# Interface changes in a minibinder against a Nocardioides Knr4/Smi1-like protein

The starting design was a helical, 69-residue minibinder against a Knr4/Smi1-like domain-containing protein from Nocardioides.

Target sequence: MSSSLAARLEVLADAYALRGYDVRPNLLPGATSGELDEVEAALGVVLPASYRELYGWSAGVIDEFGTAPRMRFRDESLLPLARVVEERDRLLEVYDWCESVDGRVVAPFASFEGSVLVVACGPQRLTSAVPHPVISYFQGIDVYYDSIEAMVETCIAWASQEGWGPYEAAPNEMEVWRRFNGSVEF

Starting binder: MTPKEYAEELYERAKKDFTDEEIDKIFEEALEVSDDVDEIFEIIEKGKEGGNIPAMHRLKKKVVRHISQ

Backbone model:
């Protein structure tokens, strides 16, 4: 109950702030359900509840390209909702050769320098172990996290460690990742 | 060492965590083994099969940043 995705995103933002990486000034207000319904219709998918909770928390990063701290899931920053449809179109064009994931079933939510995280909103061939895996599009297509929730928990655990920095690997990066993403197959 | 032999070595090493220093070293080694960016990404794909997906993703980003300079 109190462990809603929004509450966990606040914990993640707090963990970043404790390390001197305060992302909150660079976040848009949360999106309305109407704005999410428009994106859902434009993408032609059913957005998972976790996706709606994520964007209900914040509609994305304000300044994607400057030096201000950005809300990030390891490397990729929360994509402004206004650019999600455009980014999905780009992925369809760039990865038109891919047979393992039909790009029409994915919803982008994070990006950085051409690297994109998406959530699967429907069936895809990379895994059947989880309904809505997070998939990485960057010089290939890979399942990266079991879910948006698992991704956020992974990021909290990484950022809570003494050795963490915004541009550095966490001390036990793989071990932490495996703890929360047990259904990802290699 | 050939690129294929290095890929097999990376696969074995990617069964465990890396320090930042180890990631940097692997990055330099991959660049020494091959001048072909596609071949370097294939090496990283083989390393990913070892299980350390986060490190391989970070390694891919280092390679892309390097070739963009």
């Amino acid at each position: 109950m109190s462990s809603s995705l929004a509450a966990r995103l606040e914990v993640l933002a707090d963990a970043y702030a404790l390390r001197g990486y305060d992302v909150r000034p660079n976040l848009l207000p949360g999106a309305t359900s109407g704005e999410l319904d428009e994106v859902e219709a434009a993408l032609g998918v059913v957005l998972p509840a976790s996706y709606r909770e994520l964007y209900g928390w914040s509609a994305g990063v304000i300044d994607e390209f400057g030096t201000a701290p950005r809300m990030r899931f390891r490397d990729e920053s929360l994509l402004p909702l206004a650019r999600v449809v455009e980014e999905r179109d780009r992925l369809l064009e760039v990865y038109d050769w891919c047979e393992s994931v039909d790009g029409r079933v994915v919803a982008p939510f994070a990006s950085f320098e051409g690297s994109v995280l998406v959530v699967a909103c429907g069936p895809q061939r990379l895994t059947s172990a989880v309904p809505h895996p997070v998939i990485s599009y960057f010089q290939g297509i890979d399942v990266y996290y079991d879910s948006i929730e698992a991704m956020v928990e992974t990021c909290i655990a990484w950022a809570s460690q003494e050795g963490w920095g915004p541009y550095e690997a966490a001390p036990n990066e793989m071990e932490v990742w495996r703890r929360f993403n047990g259904s990802v197959e290699f | 060492m050939t690129p294929k032999e290095y890929a097999e070595e990376l696969y074995e090493r990617a069964k465990k965590d890396f320090t930042d220093e180890e990631i940097d070293k692997i990055f330099e080694e991959a660049l020494e083994v091959s001048d072909d960016v596609d071949e370097i990404f294939e090496i990283i794909e083989k390393g990913k099969e070892g299980g350390n997906i986060p490190a391989m993703h970070r390694l891919k980003k280092k390679v892309v940043r390097h070739i963009s300079q």

The binder sat mainly on its fourth helix. At one end, I53 and P54 lay against the target's aromatic Y144, W158, W177 and F186. Further along, H57 hydrogen-bonded to target S136, while R58, K60, K61 and R65 formed salt bridges with target E173, D142, E76 and E113, respectively. Outside this helix, binder K48 also paired with target D142, and the loop residue D17 hydrogen-bonded to the target backbone from E173 to E175.

All structures and binding effects here were computed and would need experimental confirmation.

## A14E+A55L

Introduced into the starting design, A14E+A55L produced a large loss in predicted binding. Binder A14 had grazed target M174, and A55 had grazed R74 and E173. The mutant could not be placed reliably, perhaps because one or both larger side chains lacked room. The starting design remained the current lead.

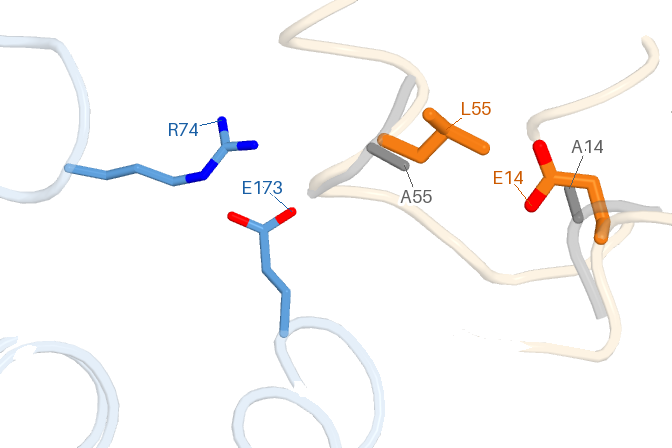
A55L and A14E near target R74 and E173, with old side chains in gray, new ones in orange and target residues in blue. Each close-up shows one of several predicted models, with close polar atoms joined by dashes; a bond that most other predictions lack is treated as absent in the text.

## K60Q

The K60Q mutant was predicted to bind about as well as the current lead, and was not kept. Glutamine preserved the hydrogen bond to the backbone of target F138 but gave up packing on that residue and the salt bridge to D142. Binder H57 gained a hydrogen bond to D142, which may have compensated.

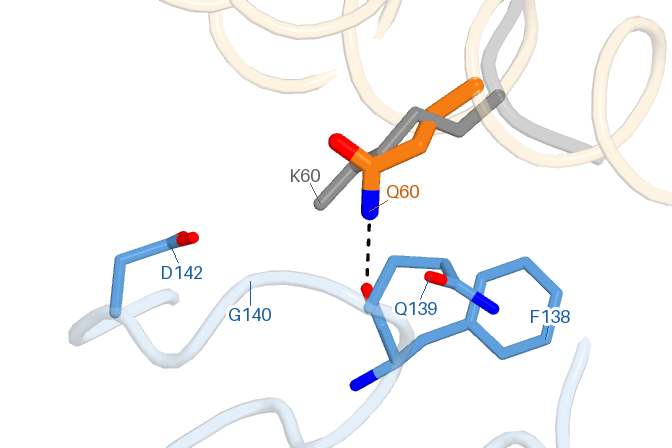
K60Q beside target F138, Q139, G140 and D142.

## N52W+R65P

The N52W+R65P form was modelled to grip the target far less tightly, and was dropped. Binder N52 had rested on target M174 and R65 had paired with E113, but the mutant had no dependable pose. Tryptophan may have crowded the loop, while proline removed a charge and could have distorted the fourth helix.

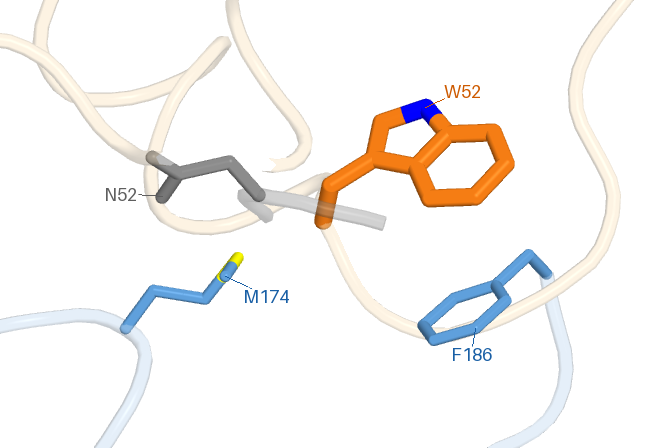
N52W superimposed on the earlier design's pose, with target M174 and F186.

## H57F+R58L

The computed verdict on H57F+R58L was strongly detrimental, so the lead stood. The binder adopted a different pose, with F57 against target S136, D142 and Y144, and L58 against E173 and M174. The hydrogen bond to S136 and the salt bridge to E173 were gone, suggesting that nonpolar packing was a poor substitute on this polar patch.

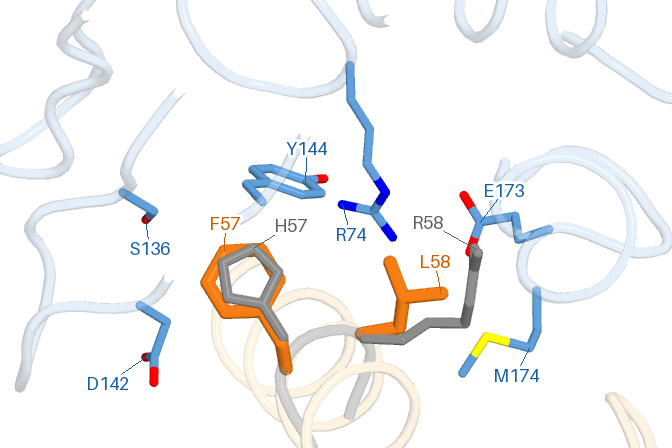
H57F and R58L with target R74, S136, D142, Y144, E173 and M174, the earlier binder superimposed on the mutant's pose.

## E49S+R58N

For E49S+R58N, predicted affinity fell steeply relative to the current lead, and neither change was kept. Binder E49 had only brushed target F186, whereas R58 had lain against R74 and A169 and paired with E173. Losing arginine's reach and charge was a plausible cause, though the mutant gave no trustworthy structure to check.

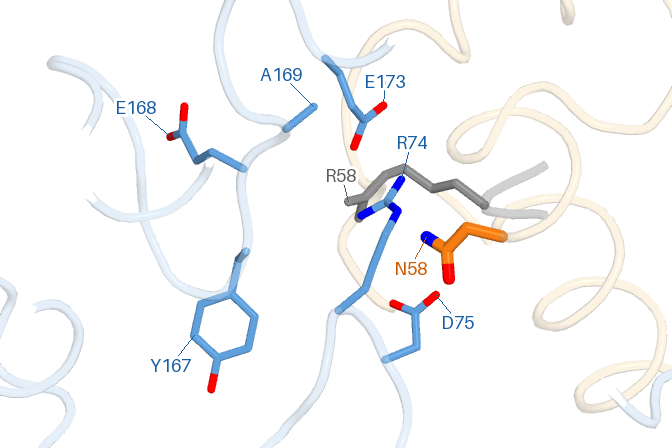
R58N among target R74, D75, Y167, E168, A169 and E173.

## A14P+V64I

The complex bearing A14P+V64I was expected to be much looser than the current lead's, and the pair was discarded. No convincing pose emerged. Proline at position 14 could have disrupted the binder's first helix, or isoleucine could have fitted poorly where V64 had met target F138.

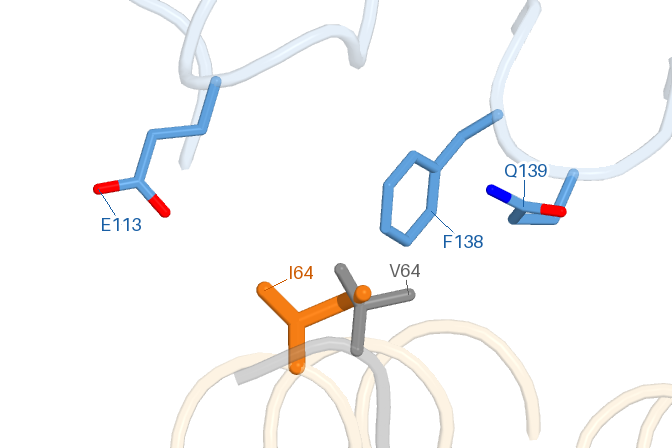
V64I near target E113, F138 and Q139.

## K60R

Introduced into the current lead, K60R produced a loss in predicted binding and was rejected. Arginine kept its contacts with target F138 but lost the D142 salt bridge and the packing on Q139. Binder K61 also came away from F138, although R58 gained contacts with target E168. Since glutamine had lost the same bridge at no apparent cost, arginine's bulk or shape seemed the likelier problem.

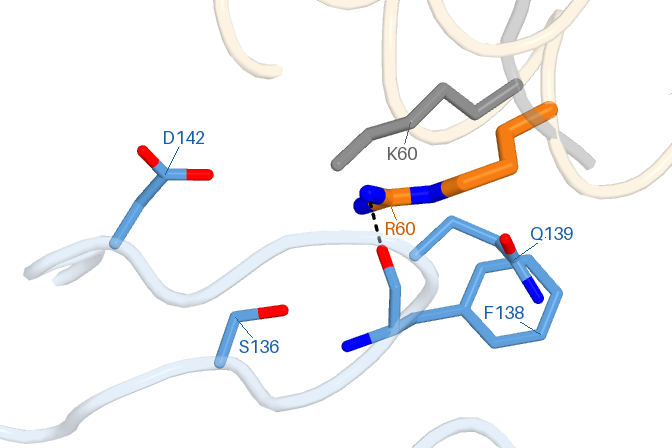
K60R with target S136, F138, Q139 and D142.

## P54N+K61M

The P54N+K61M mutant was predicted to bind far worse, leaving the lead unchanged. Binder P54 had nestled against target W158, E173 and W177, and K61 had touched D75, E76 and F138. A polar asparagine may have suited the tryptophans poorly, but the mutant's placement was uncertain and neither change was tested alone.

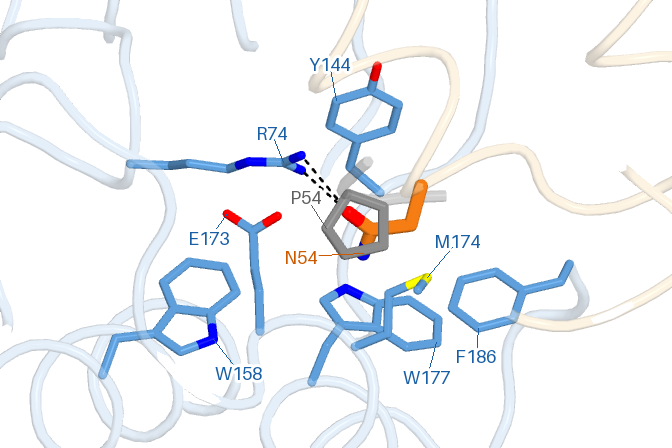
P54N among target R74, Y144, W158, E173, M174, W177 and F186.

## A55I

The A55I form was computed to hold the target much less tightly, and was set aside. Like alanine, isoleucine only skimmed target R74 and E173, now also brushing A169, while binder R58 gained a hydrogen bond to the backbone of target E168. These contacts did not explain the loss; the position may simply have had little room.

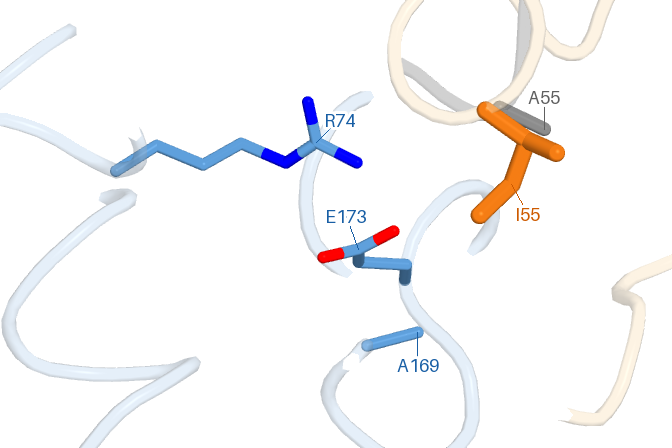
A55I next to target R74, A169 and E173.

## K61L

The predicted verdict on K61L was beneficial, and this mutant became the current lead. Leucine gave up the salt bridge to target E76, kept the packing on D75 and F138, and added F112. Binder H57 now hydrogen-bonded to E76 and leaned on F138. The two phenylalanines probably favored a nonpolar neighbor, with histidine supplying a polar partner for E76.

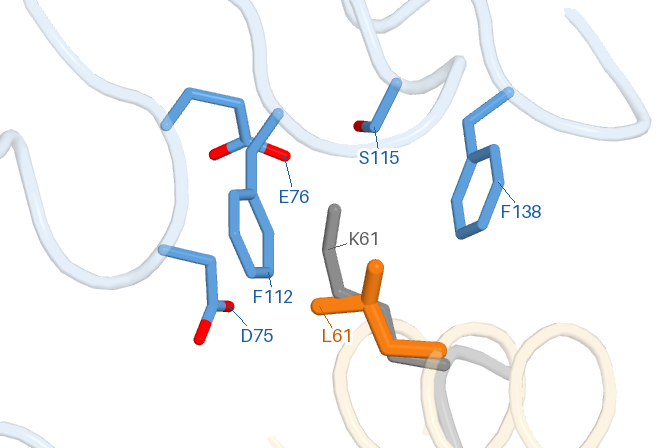
K61L with target D75, E76, F112, S115 and F138.

## F18L+V37A

For F18L+V37A, modelled affinity rose above that of the current lead, and both changes were carried forward with K61L. Neither position touched the target consistently before or after, and binder R58 lost its packing on target A169 and its bridge to E173. The contacts offered no explanation for the gain, though the smaller side chains may have adjusted the binder's own packing.

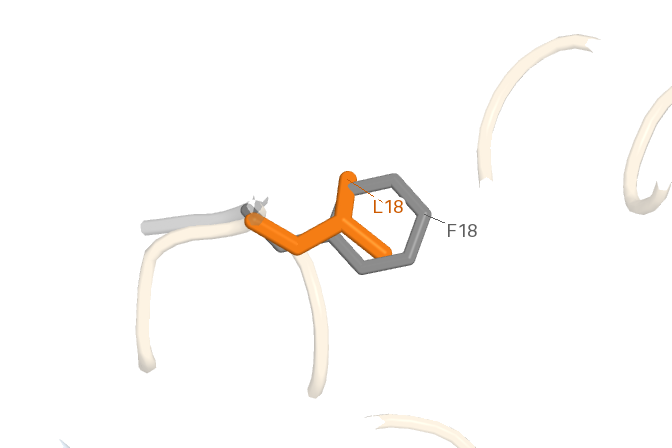
F18L, with no target residue close enough to be drawn.

## D17N+G50V

The complex bearing D17N+G50V was predicted to be looser than the current lead's, and was not pursued. Binder N17 kept the backbone hydrogen bonds and replaced a like-charge approach to target E175 with a hydrogen bond. The V50 backbone bonded to target R178, while binder K60 lost its packing on Q139. The new bonds looked favorable, so the cost may have come from replacing a flexible glycine at the end of the third helix.

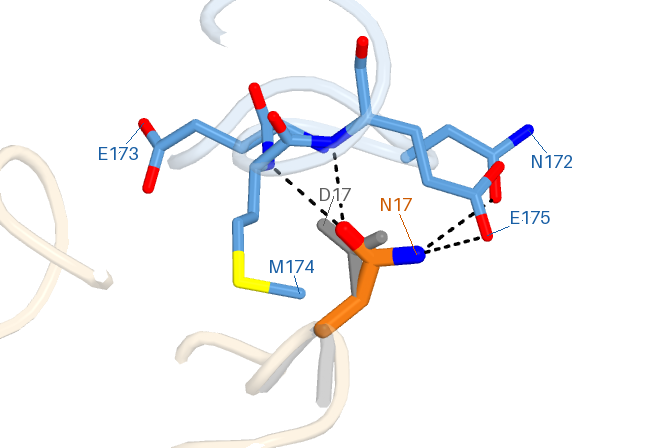
D17N beside target N172, E173, M174 and E175.

## N52F+R58Q

Added to the current lead, N52F+R58Q produced a large loss in computed binding and was dropped. In the lead, binder N52 lay against target M174, and R58 rested on R74 and now paired with D75. The mutant found no reliable pose, possibly owing to the bulky ring in the loop, the missing charge, or both.

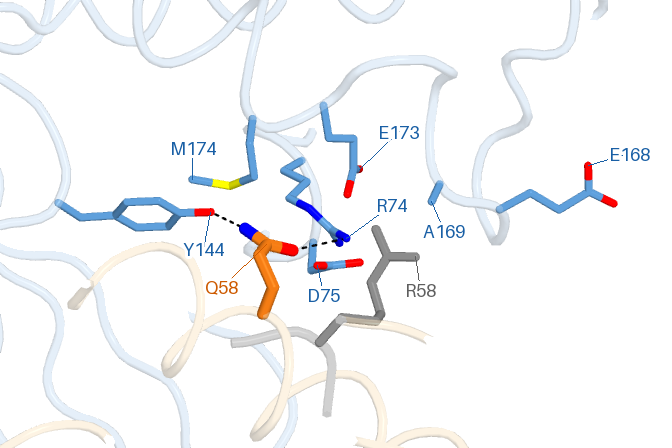
R58Q among target R74, D75, Y144, E168, A169, E173 and M174.

## F41M+A55I

The F41M+A55I mutant was expected to bind much worse than the current lead, which stayed in place. Binder F41 had rested on target Q139, and A55 had lightly touched R74 and E173; the new contacts could not be assigned with confidence. A55I had been very costly alone and may have been enough here, leaving the effect of F41M unknown.

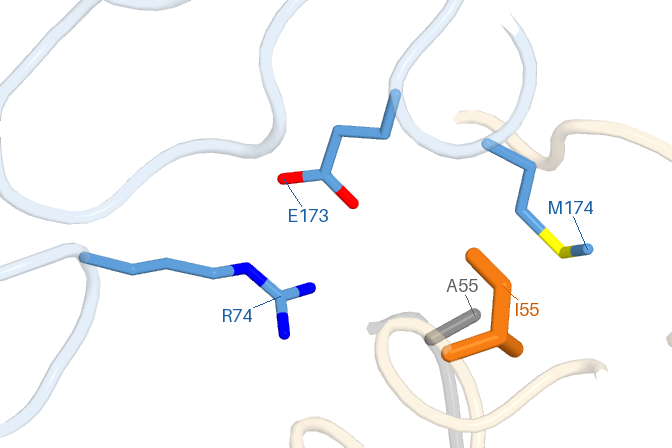
A55I near target R74, E173 and M174.

## E49F+R65Y

The E49F+R65Y form was predicted to grip far less tightly, and was not retained. Binder R65 had lain against target F112 and paired with E113, while E49 had grazed F186. Neither new aromatic residue made a lasting target contact, and binder K60 lost its packing on Q139. The missing arginine contacts probably contributed.

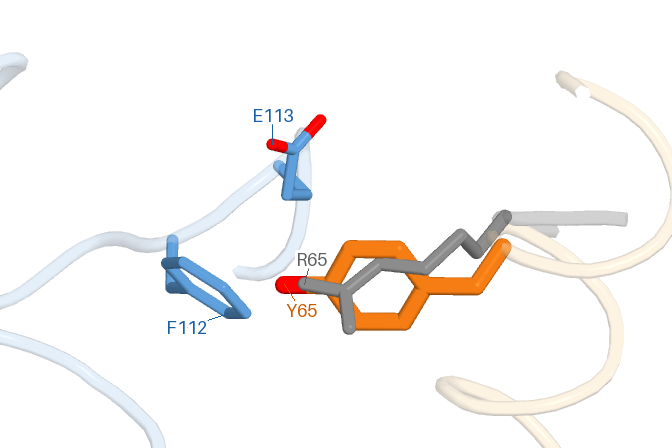
R65Y with target F112 and E113.

## D17N+I53L

D17N+I53L was computed to be beneficial, and both changes joined the current lead. Binder N17 hydrogen-bonded to target E175 and to the backbone of E173 and M174, without aspartate's like charge. L53 kept the packing on target Y144 and W177 and extended it to D142, although binder K60 lost its contacts with Q139. Reduced repulsion, a closer fit by leucine, or both could have accounted for the gain.

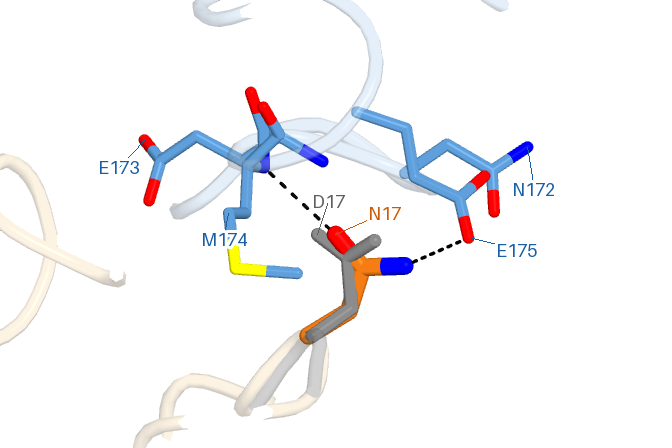
D17N with target N172, E173, M174 and E175.

## A30L+L53I

For A30L+L53I, predicted affinity fell relative to the current lead, which kept A30 and L53. The restored isoleucine traded contact with target D142 for F186, and binder position 30 made no consistent target contact either way. This fitted a preference for leucine at 53, though A30L might also have disturbed the binder's fold.

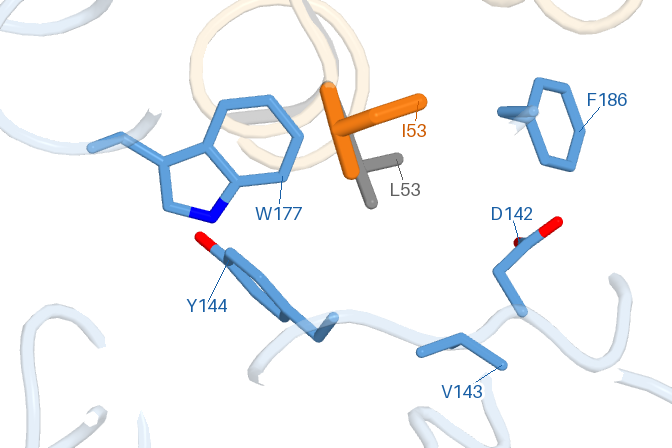
L53I among target D142, V143, Y144, W177 and F186.

## N17G+K48F

The complex bearing N17G+K48F was modelled as much looser than the current lead's, and the pair was rejected. Binder G17 lost asparagine's hydrogen bonds and merely brushed target M174, while F48 lost lysine's packing and salt bridge with D142. Binder R58 switched from target D75 back to E173 and K60 regained a hydrogen bond to Q139, apparently without making up the difference.

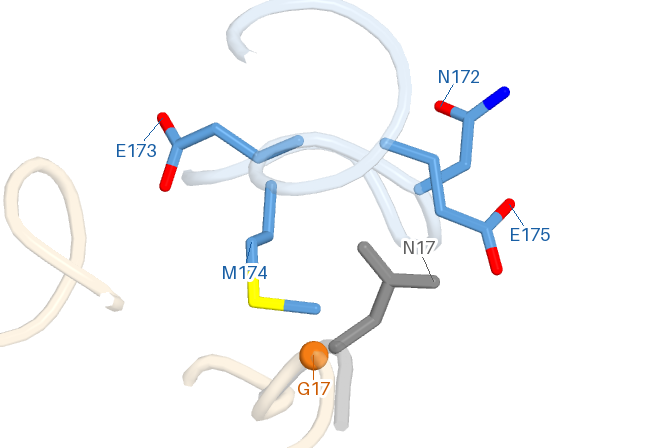
N17G beside target N172, E173, M174 and E175.

## D17N+F18L+V37A+I53L+K61L

The best design overall carried D17N+F18L+V37A+I53L+K61L. It was predicted to bind far better than the starting design, with a confidently modelled interface.

Final binder: MTPKEYAEELYERAKKNLTDEEIDKIFEEALEVSDDADEIFEIIEKGKEGGNLPAMHRLKLKVVRHISQ

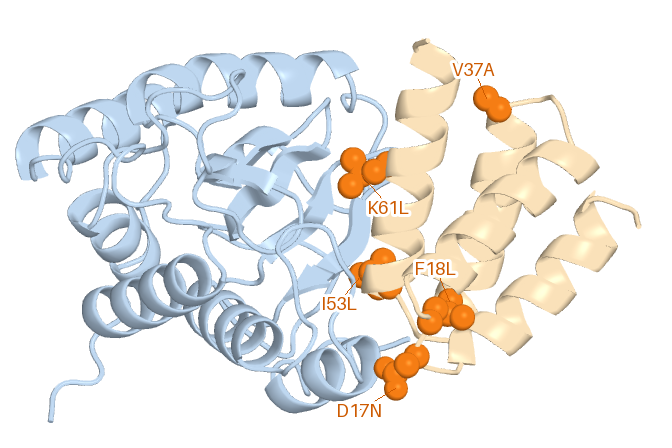
The whole final complex, with the target in pale blue, the binder in pale orange and side chains that differ from the start as orange spheres.

## What the predictions favored

The predictions favored a fourth helix that met the target's aromatic residues with nonpolar side chains: L53 against Y144 and W177, P54 against W158 and W177, L61 against F112 and F138, and V64 against F138. K61L was the only gain traced to a single change, and it showed that a salt bridge could be worth trading away beside aromatic rings.

Around this packing, the favored design answered the target's acids with polar or basic residues: binder N17 at target E175, H57 at E76, R58 at D75, K48 and K60 at D142, and R65 at E113. Position 60 tolerated glutamine but fared worse with arginine. Away from the interface, L18 and A37 were favored as a pair.

The clearest thing to avoid was bulk at binder position 55. Large predicted losses also accompanied aromatics at 52, new prolines within helices, glycine at 17, and replacement of K48, P54, H57, R58 or R65, although each of these was seen only alongside a second change.